The target is a bacterial polymerase nucleotidyl transferase domain-containing protein.

Target sequence: MNIEELKPQIIERLKFLQPDKIILFGSYAYGTPTKESDIDLFLIKNSNIENIRELKVQAKLKLRDLISKYKIGFDILISSEDFVNSREDYFYKIDILQNGKVIYE

Starting antibody Fv, numbered sequentially along each chain: VH: QITLKESGPTLVKPTQTLTLTCTFSGFSLSKPDVQVSWIRQPPGKALEWLASIDYKDNKYNNPSLKSRLTVTKDTSKNQVVLTMTNMDPVDTATYYCARLLQDRRGELKFDIWGQGTLVTVSS VL: DIQMTQSPSSLSTSVGDRVTITCRASQDIDDDLAWYQQKPGKAPKLLIYAADKLESGVASRFSGSGSGTDFTFTISSLQPEDVATYFCQQSFSSPPTFGQGTKLEIK

Co-folded model of the target and the binder:
Amino acid sequence: MNIEELKPQIIERLKFLQPDKIILFGSYAYGTPTKESDIDLFLIKNSNIENIRELKVQAKLKLRDLISKYKIGFDILISSEDFVNSREDYFYKIDILQNGKVIYE
Amino acid sequence: QITLKESGPTLVKPTQTLTLTCTFSGFSLSKPDVQVSWIRQPPGKALEWLASIDYKDNKYNNPSLKSRLTVTKDTSKNQVVLTMTNMDPVDTATYYCARLLQDRRGELKFDIWGQGTLVTVSS
Amino acid sequence: DIQMTQSPSSLSTSVGDRVTITCRASQDIDDDLAWYQQKPGKAPKLLIYAADKLESGVASRFSGSGSGTDFTFTISSLQPEDVATYFCQQSFSSPPTFGQGTKLEIK
């Protein structure tokens, strides 16, 4: 499975959420993915926590046909820009902000 | 060490206004991953969420009690204040403040609770 | 509001037994469910969040499972200090709502 073929399909399904950014991270962005690797997506959406939780459910639902078609999983995180910028841990500073690949904005 | 402590009157007469203060330490309500919430538990009954407040002063109230509740904060004192108007004997409960935390993965949890304060509403 | 219904309302069992408590949501809440322990006169203590994630510092004998509307909380081997009331709570939709609790006792 080619991640470059999958990116447009991911973007098409997630546009309805009106995310501010979609960031690919993890093994498919800067590592060596295996057959067991999930596609790791981080969506930035400037909204309150209650709305973000509903968007995560909707995102999972919209991606179900890709899961079935390609036999691959998605790990989806959604948070506001304020939340992301407030984090000081390695995951947000390096894995998301520095090394993550912005695939939509 | 993270702590929250509720303070205020333990006895209130019907129709009076209850004011409770949550004083917390070990974290700041200036960050987007944290809210402070008020939750009550009538004797022998389920917990009921009342209100929450976040770092931007957004306020979230239980719709069933919305007209009676006001939540405010004083970030410099690490305090959150709940005001509940028109108290009734059915409002007799233990009132807790708790931290609502958004973890690294965006999952929500009430991870740290105060000891609670029993408020009795009686003539 | 989302109704959370727990079963059973009380349970009495022996040290070392496996304990199972269930929680049903009135609608699909995905995995946005937490489990709490409350001992008499004490504040609730978070045990499980996001249906199956163990809170830091919580003993590994506690676990959770489920998604959608049906959730299970398990104590793999009951210890004397586990005597408490246990309740679930959903965070999917505002207001967050709590189950009525399950009182756990030792025979």

None of these antibodies was made or assayed, so every structure and every effect on binding is a prediction.

## Round 1: VH 102 and 108, VL 91

Phenylalanine in place of VH Gln102, glutamate in place of VH Leu108 and aspartate in place of VL Ser91 together scored far below the starting design. Gln102 had hydrogen-bonded to target Ser79 and rested against Phe83, Leu108 had lain against target Ile49 and Arg53, and Ser91 had made a backbone hydrogen bond to target Arg53. The variant could not be placed reliably on the target, and no single substitution could be blamed.

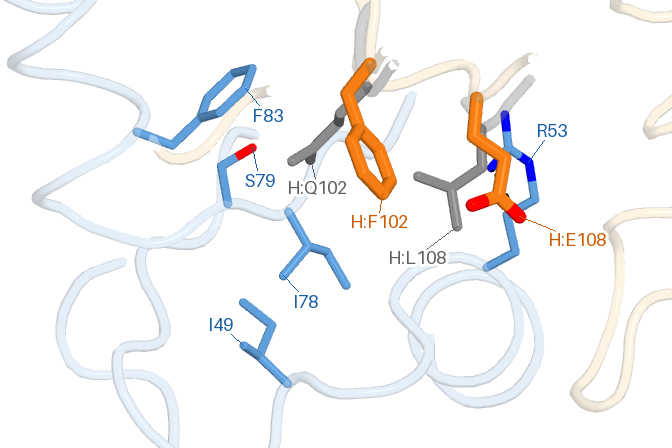
Phenylalanine in place of VH Gln102 and glutamate in place of VH Leu108 near target Ile49, Arg53, Ser79 and Phe83, with old side chains gray, new ones orange and target residues blue. Throughout, dashed lines are the polar contacts of just the one model drawn; a bond that most other predictions lack is treated as absent in the text.

## Round 2: VH 33, 55 and 105

Serine in place of VH Asp33, histidine in place of VH Tyr55 and lysine in place of VH Arg105 gave a large predicted loss. Each original residue had a charged partner: Asp33 formed a salt bridge with target Arg87, Tyr55 a hydrogen bond with target Asp82, and Arg105 a salt bridge with target Asp75. No dependable complex emerged, and the individual effects could not be separated.

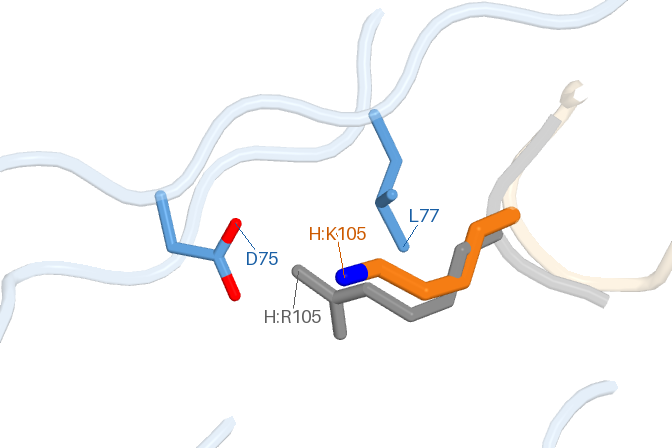
Lysine in place of VH Arg105, with target Asp75 and Leu77.

## Round 3: VL 91

Glycine in place of VL Ser91 was predicted to be damaging. The serine's hydrogen bond to target Arg53 used the backbone, so glycine could in principle have kept it, yet the variant's binding geometry was uncertain. The added flexibility may have unsettled this part of CDR-L3.

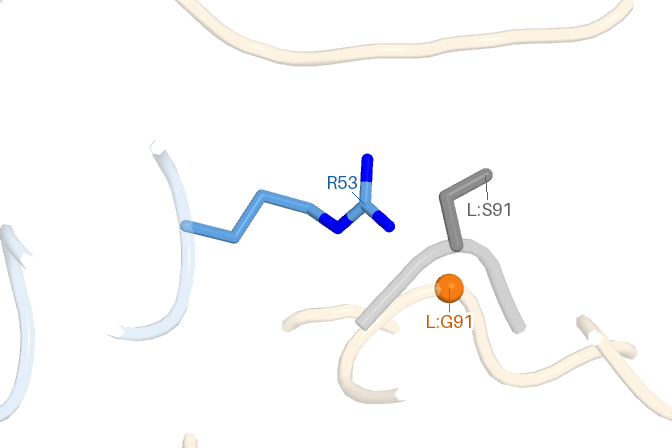
Glycine in place of VL Ser91, with target Arg53.

## Round 4: VH 103

With leucine in place of VH Asp103, the modelled interface deteriorated sharply. This CDR-H3 aspartate had only grazed target Phe83, and the variant had no reliable placement, so direct contacts did not explain the loss.

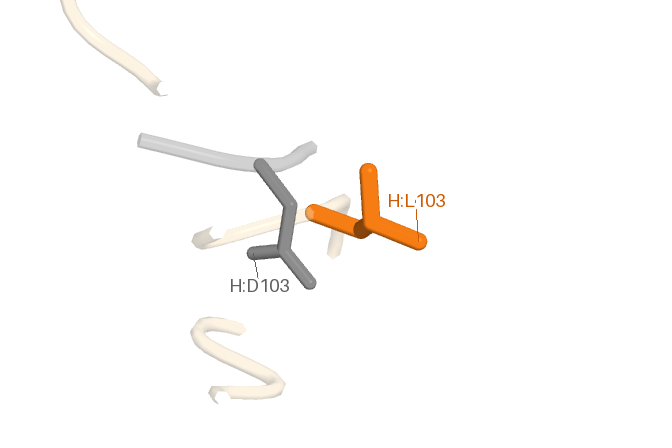
Leucine in place of VH Asp103, with no target residue near enough to be drawn.

## Round 5: VH 105

Methionine in place of VH Arg105 scored below the starting design, which remained the best design so far. The arginine had paired with target Asp75 while lying against Leu77. Methionine offers a long nonpolar chain but no charge, so loss of the salt bridge was a plausible cause, although the new contacts could not be established.

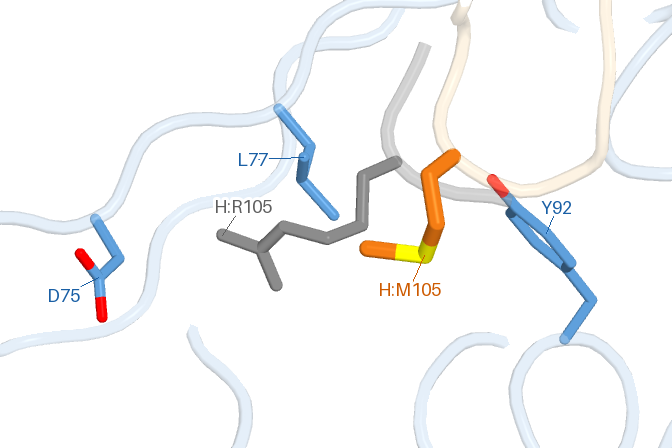
Methionine in place of VH Arg105, with target Asp75, Leu77 and Tyr92.

## Round 6: VH 106

Leucine in place of VH Gly106 brought a large predicted gain and was carried forward. The glycine, in CDR-H3, had merely brushed target Arg53. Leucine nestled against target Phe42, Leu77, Ser79 and Phe83 and made a backbone hydrogen bond to Arg53.

Elsewhere, VH Arg105 lost its contacts with target Asp75 and Leu77, and VH Glu107 its salt bridge with target Lys56. Covering a largely hydrophobic patch, which glycine had no side chain to reach, apparently outweighed those losses.

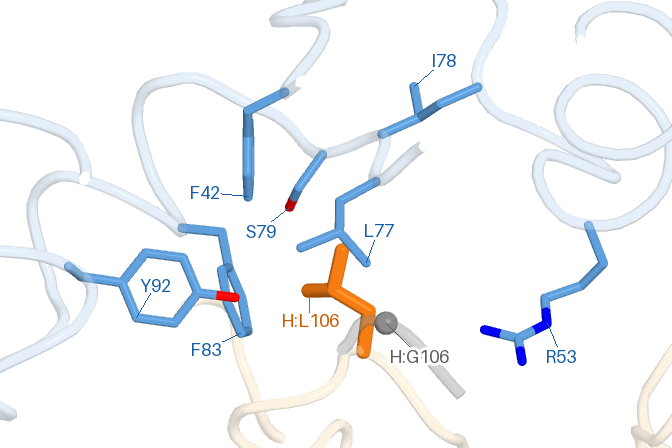
Leucine in place of VH Gly106, with target Phe42, Arg53, Leu77, Ser79 and Phe83.

## Round 7: VH 33, VL 32 and 92

Asparagine in place of VH Asp33, leucine in place of VL Asp32 and tyrosine in place of VL Phe92 were predicted to be severely damaging in combination. The aspartates had formed salt bridges with target Arg87 and Arg53, respectively, and Phe92 had touched target Arg53, Glu54 and Val57. Removing negative charge opposite those arginines may have contributed, but no trustworthy model of the complex was obtained.

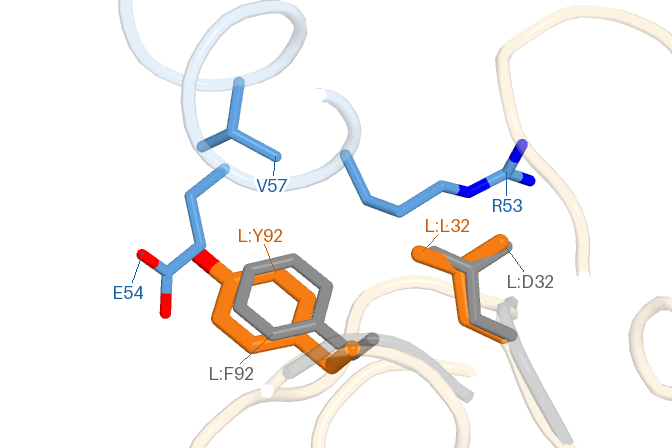
Tyrosine in place of VL Phe92 and leucine in place of VL Asp32, overlaid on the earlier design's pose with target Arg53, Glu54 and Val57.

## Round 8: VH 104

With tyrosine in place of VH Arg104, the modelled interface improved greatly, making this the best design so far. The backbone hydrogen bond to target Tyr92 persisted, while a salt bridge with target Asp89 gave way to packing against Phe91. Neighbouring VH Arg105 also regained target Asp75 and Leu77. This aromatic part of the target seemed to suit an uncharged packing residue better than arginine.

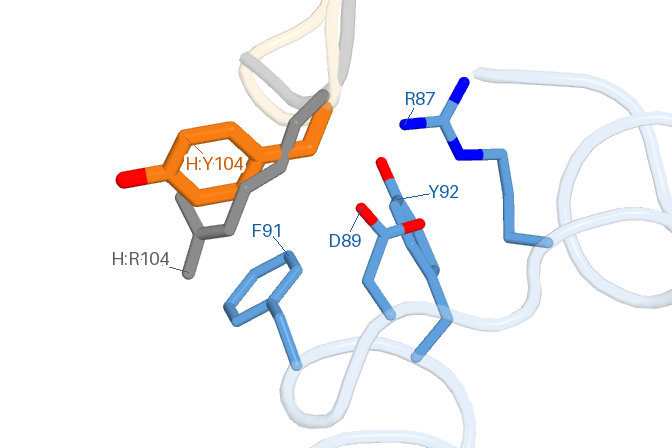
Tyrosine in place of VH Arg104, with target Arg87, Asp89, Phe91 and Tyr92.

## Round 9: VH 103

Proline in place of VH Asp103 scored far below the best design so far. The aspartate had made only glancing contact with target Phe83 and Arg87, and the variant found no convincing orientation. Proline restricts the backbone and lacks an amide hydrogen, so it may have distorted the loop carrying VH Tyr104 and Leu106.

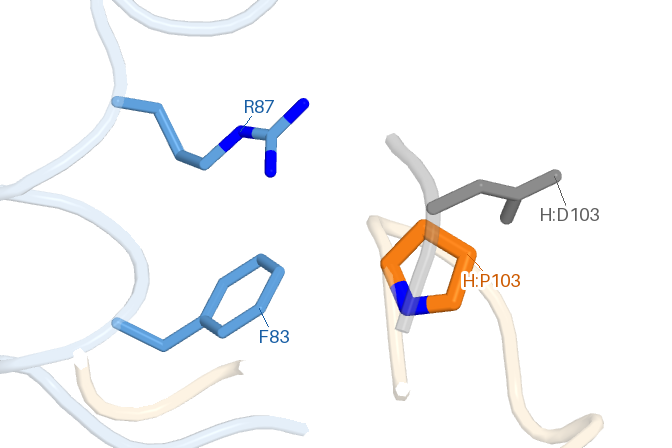
Proline in place of VH Asp103, overlaid on the earlier design's pose with target Phe83 and Arg87.

## Round 10: VH 103

Serine in place of VH Asp103 gave a predicted loss. It still skimmed target Phe83, but VH Glu107 lost a salt bridge it had by then formed with target Arg53. Since leucine, proline and serine all fell short, the aspartate may have supported the loop's shape or supplied useful negative charge near target Arg87.

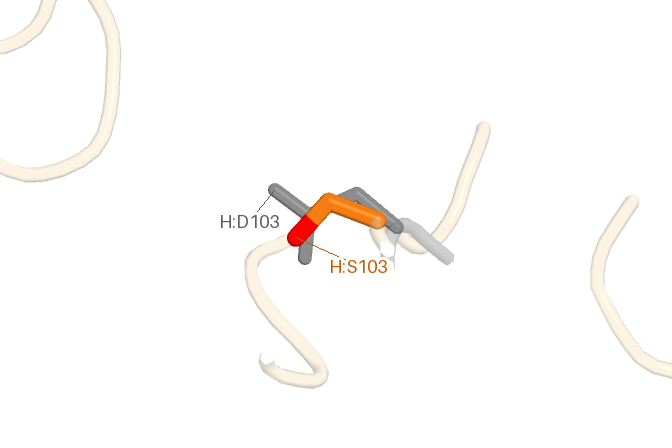
Serine in place of VH Asp103, with no target residue close enough to appear.

## Round 11: VH 104

Phenylalanine in place of VH Tyr104 was predicted to be damaging. The backbone hydrogen bond survived, but the ring lay against target Asp89 and Tyr92 instead of Phe91. VH Arg105 lost target Asp75 and Leu77, and VH Leu106 lost target Ile78, although VL Ser94 gained contacts with target Glu50 and Asn51. Only a hydroxyl had been removed, suggesting that it helped position the ring and the adjoining loop.

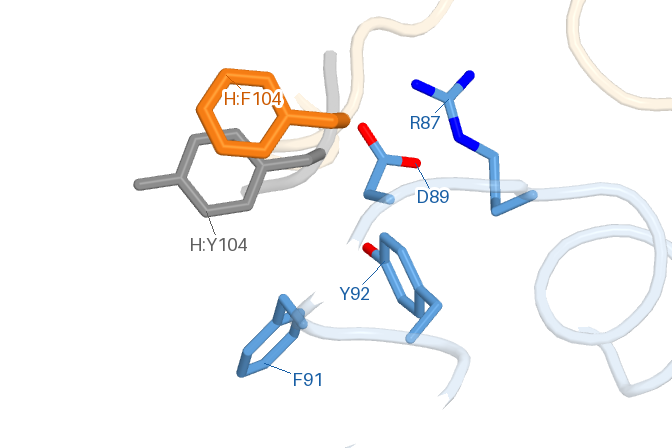
Phenylalanine in place of VH Tyr104, with target Arg87, Asp89, Phe91 and Tyr92.

## Round 12: VH 104 and 107, VL 96

Methionine in place of VH Tyr104, tyrosine in place of VH Glu107 and tryptophan in place of VL Pro96 were together predicted to be advantageous, and all were kept. The flexible methionine fitted against target Asp89, Phe91 and Tyr92 and retained the backbone hydrogen bond. Tyr107 gave up the glutamate's salt bridge with target Arg53 without finding a lasting partner, while Trp96 lightly touched that arginine where proline had made no consistent contact.

Farther away, VH Tyr60 gained packing against target Asn48 and Ile49, and VL Asp30 a salt bridge with target Lys60, although some packing against target Leu77 and Arg53 disappeared. The gain could be credited only to the combination.

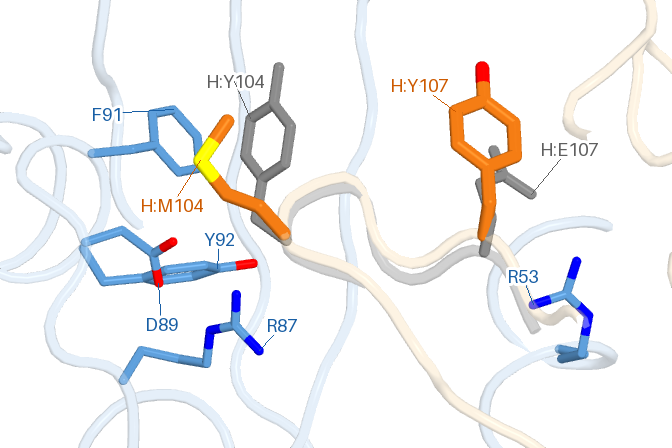
Methionine in place of VH Tyr104 and tyrosine in place of VH Glu107, with target Arg53, Asp89, Phe91 and Tyr92.

## Round 13: VH 33, 60 and 108

Isoleucine in place of VH Asp33, lysine in place of VH Tyr60 and phenylalanine in place of VH Leu108 produced a large predicted loss. The changes removed the charge facing target Arg87, replaced a ring that had covered target Asn48, Ile49 and Glu50, and enlarged the side chain beside target Arg53. The resulting complex was too uncertain to interpret, and any of these could have contributed.

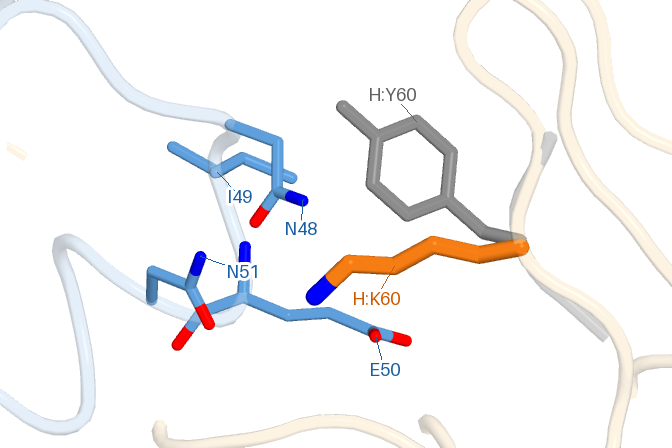
Lysine in place of VH Tyr60, overlaid on the earlier design's pose with target Asn48, Ile49, Glu50 and Asn51.

## Round 14: VH 32

The modelled interface deteriorated with serine in place of VH Pro32. This CDR-H1 proline had sat against the target helix at Asp82, Phe83 and Ser86. Serine added a hydrogen bond to the backbone of target Phe83 but no longer reached Ser86. Despite new contacts elsewhere, VH Tyr60 lost packing against target Asn48 and Ile49, and VH Leu106 against target Phe42. Proline's rigid ring probably helped seat the antibody.

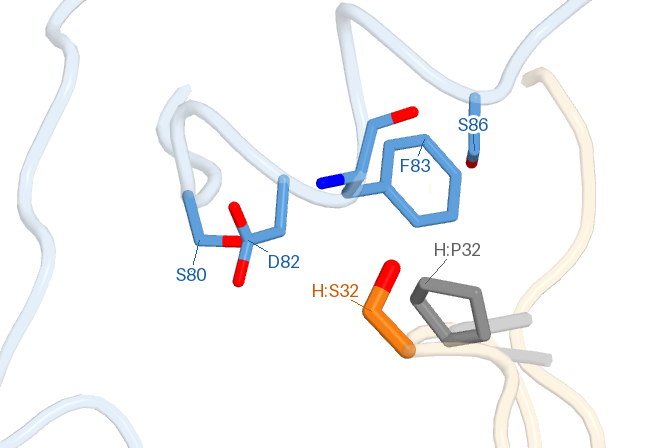
Serine in place of VH Pro32, with target Ser80, Asp82, Phe83 and Ser86.

## Round 15: VH 34

Isoleucine in place of VH Val34 was predicted to be tolerated, scoring about level with the best design so far, and was not carried forward. Neither residue made persistent contact with the target, consistent with little effect from exchanging similar branched side chains.

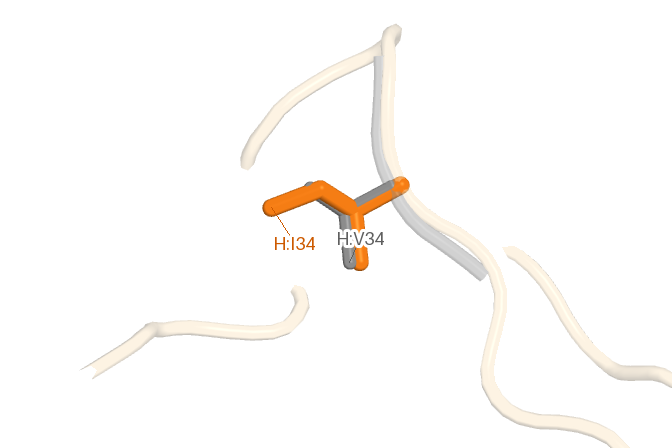
Isoleucine in place of VH Val34, with no target residue near enough to be shown.

## Round 16: VH 32 and 104, VL 96

Valine in place of VH Pro32, tyrosine in place of VH Met104 and leucine in place of VL Trp96 scored far below the best design so far. Valine missed target Ser86, tyrosine narrowed the packing at its position to target Phe91, and leucine lost the light contact with target Arg53. VH Tyr55 and Tyr60 also lost packing. Tyrosine had scored well at position 104 in round 8, but its share in this result could not be isolated.

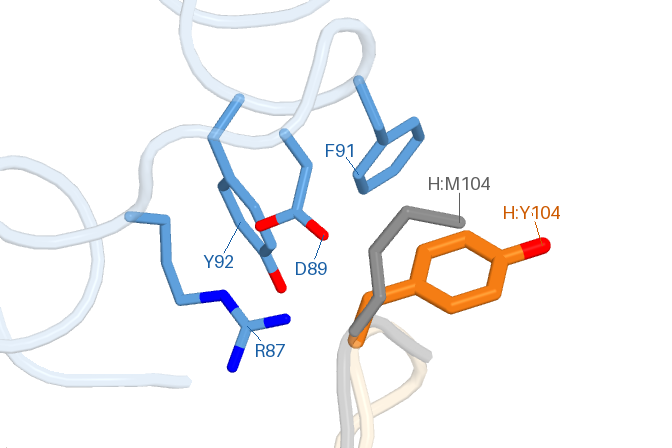
Tyrosine in place of VH Met104, with target Arg87, Asp89, Phe91 and Tyr92.

## Round 17: VH 33

Arginine in place of VH Asp33 was predicted to be strongly damaging. Contact with target Phe83 remained, but the salt bridge with target Arg87 became a close approach of like charges. VH Tyr60, Leu106 and Leu108 also lost packing, suggesting that repulsion shifted the wider interface. This agreed with rounds 2, 7 and 13, in which combinations lacking the aspartate all gave large predicted losses.

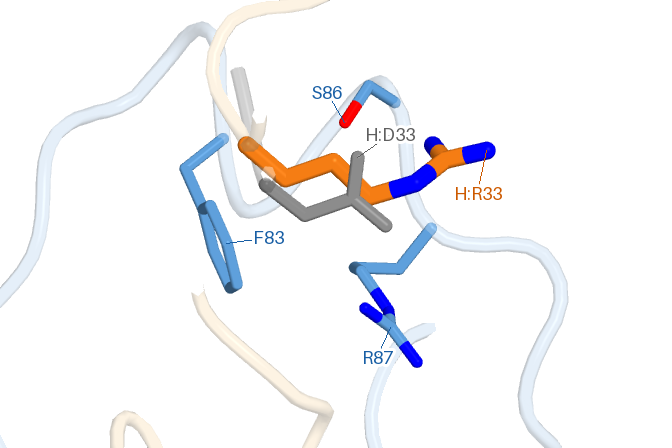
Arginine in place of VH Asp33, with target Phe83, Ser86 and Arg87.

## The resulting design

The best design overall came from round 12. It carried VH Met104, Leu106 and Tyr107 with VL Trp96, scored far above the start and had a confidently predicted interface.

Final sequence: VH: QITLKESGPTLVKPTQTLTLTCTFSGFSLSKPDVQVSWIRQPPGKALEWLASIDYKDNKYNNPSLKSRLTVTKDTSKNQVVLTMTNMDPVDTATYYCARLLQDMRLYLKFDIWGQGTLVTVSS VL: DIQMTQSPSSLSTSVGDRVTITCRASQDIDDDLAWYQQKPGKAPKLLIYAADKLESGVASRFSGSGSGTDFTFTISSLQPEDVATYFCQQSFSSPWTFGQGTKLEIK

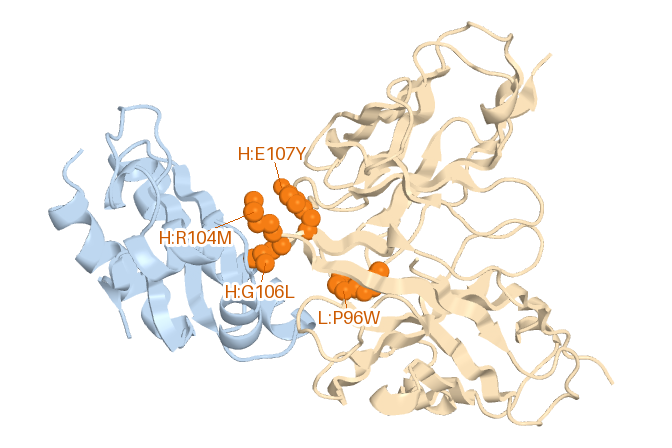
The whole final complex, with the target pale blue, the antibody pale orange and side chains that differ from the start as orange spheres.

The predictions favored a CDR-H3 that covered the target's hydrophobic surface. The clearest example was leucine at VH 106, against target Phe42, Leu77, Ile78 and Phe83. At VH 104 they favored an uncharged side chain reaching target Phe91: tyrosine, or methionine alongside VH Tyr107 and VL Trp96. Proline at VH 32 suited the target helix around Phe83. VH Tyr55, Tyr60 and Leu108 and VL Phe92 added packing, although none was varied alone.

Around this core, the models favored complementary charges, especially aspartate at VH 33 opposite target Arg87 and arginine at VH 105 near target Asp75. VL Asp30 and Asp32 likewise paired with target Lys60 and Arg53. The predictions argued against positive charge at VH 33, phenylalanine at VH 104, serine at VH 32 and glycine at VL 91, and against replacing VH Asp103, however little it touched the target.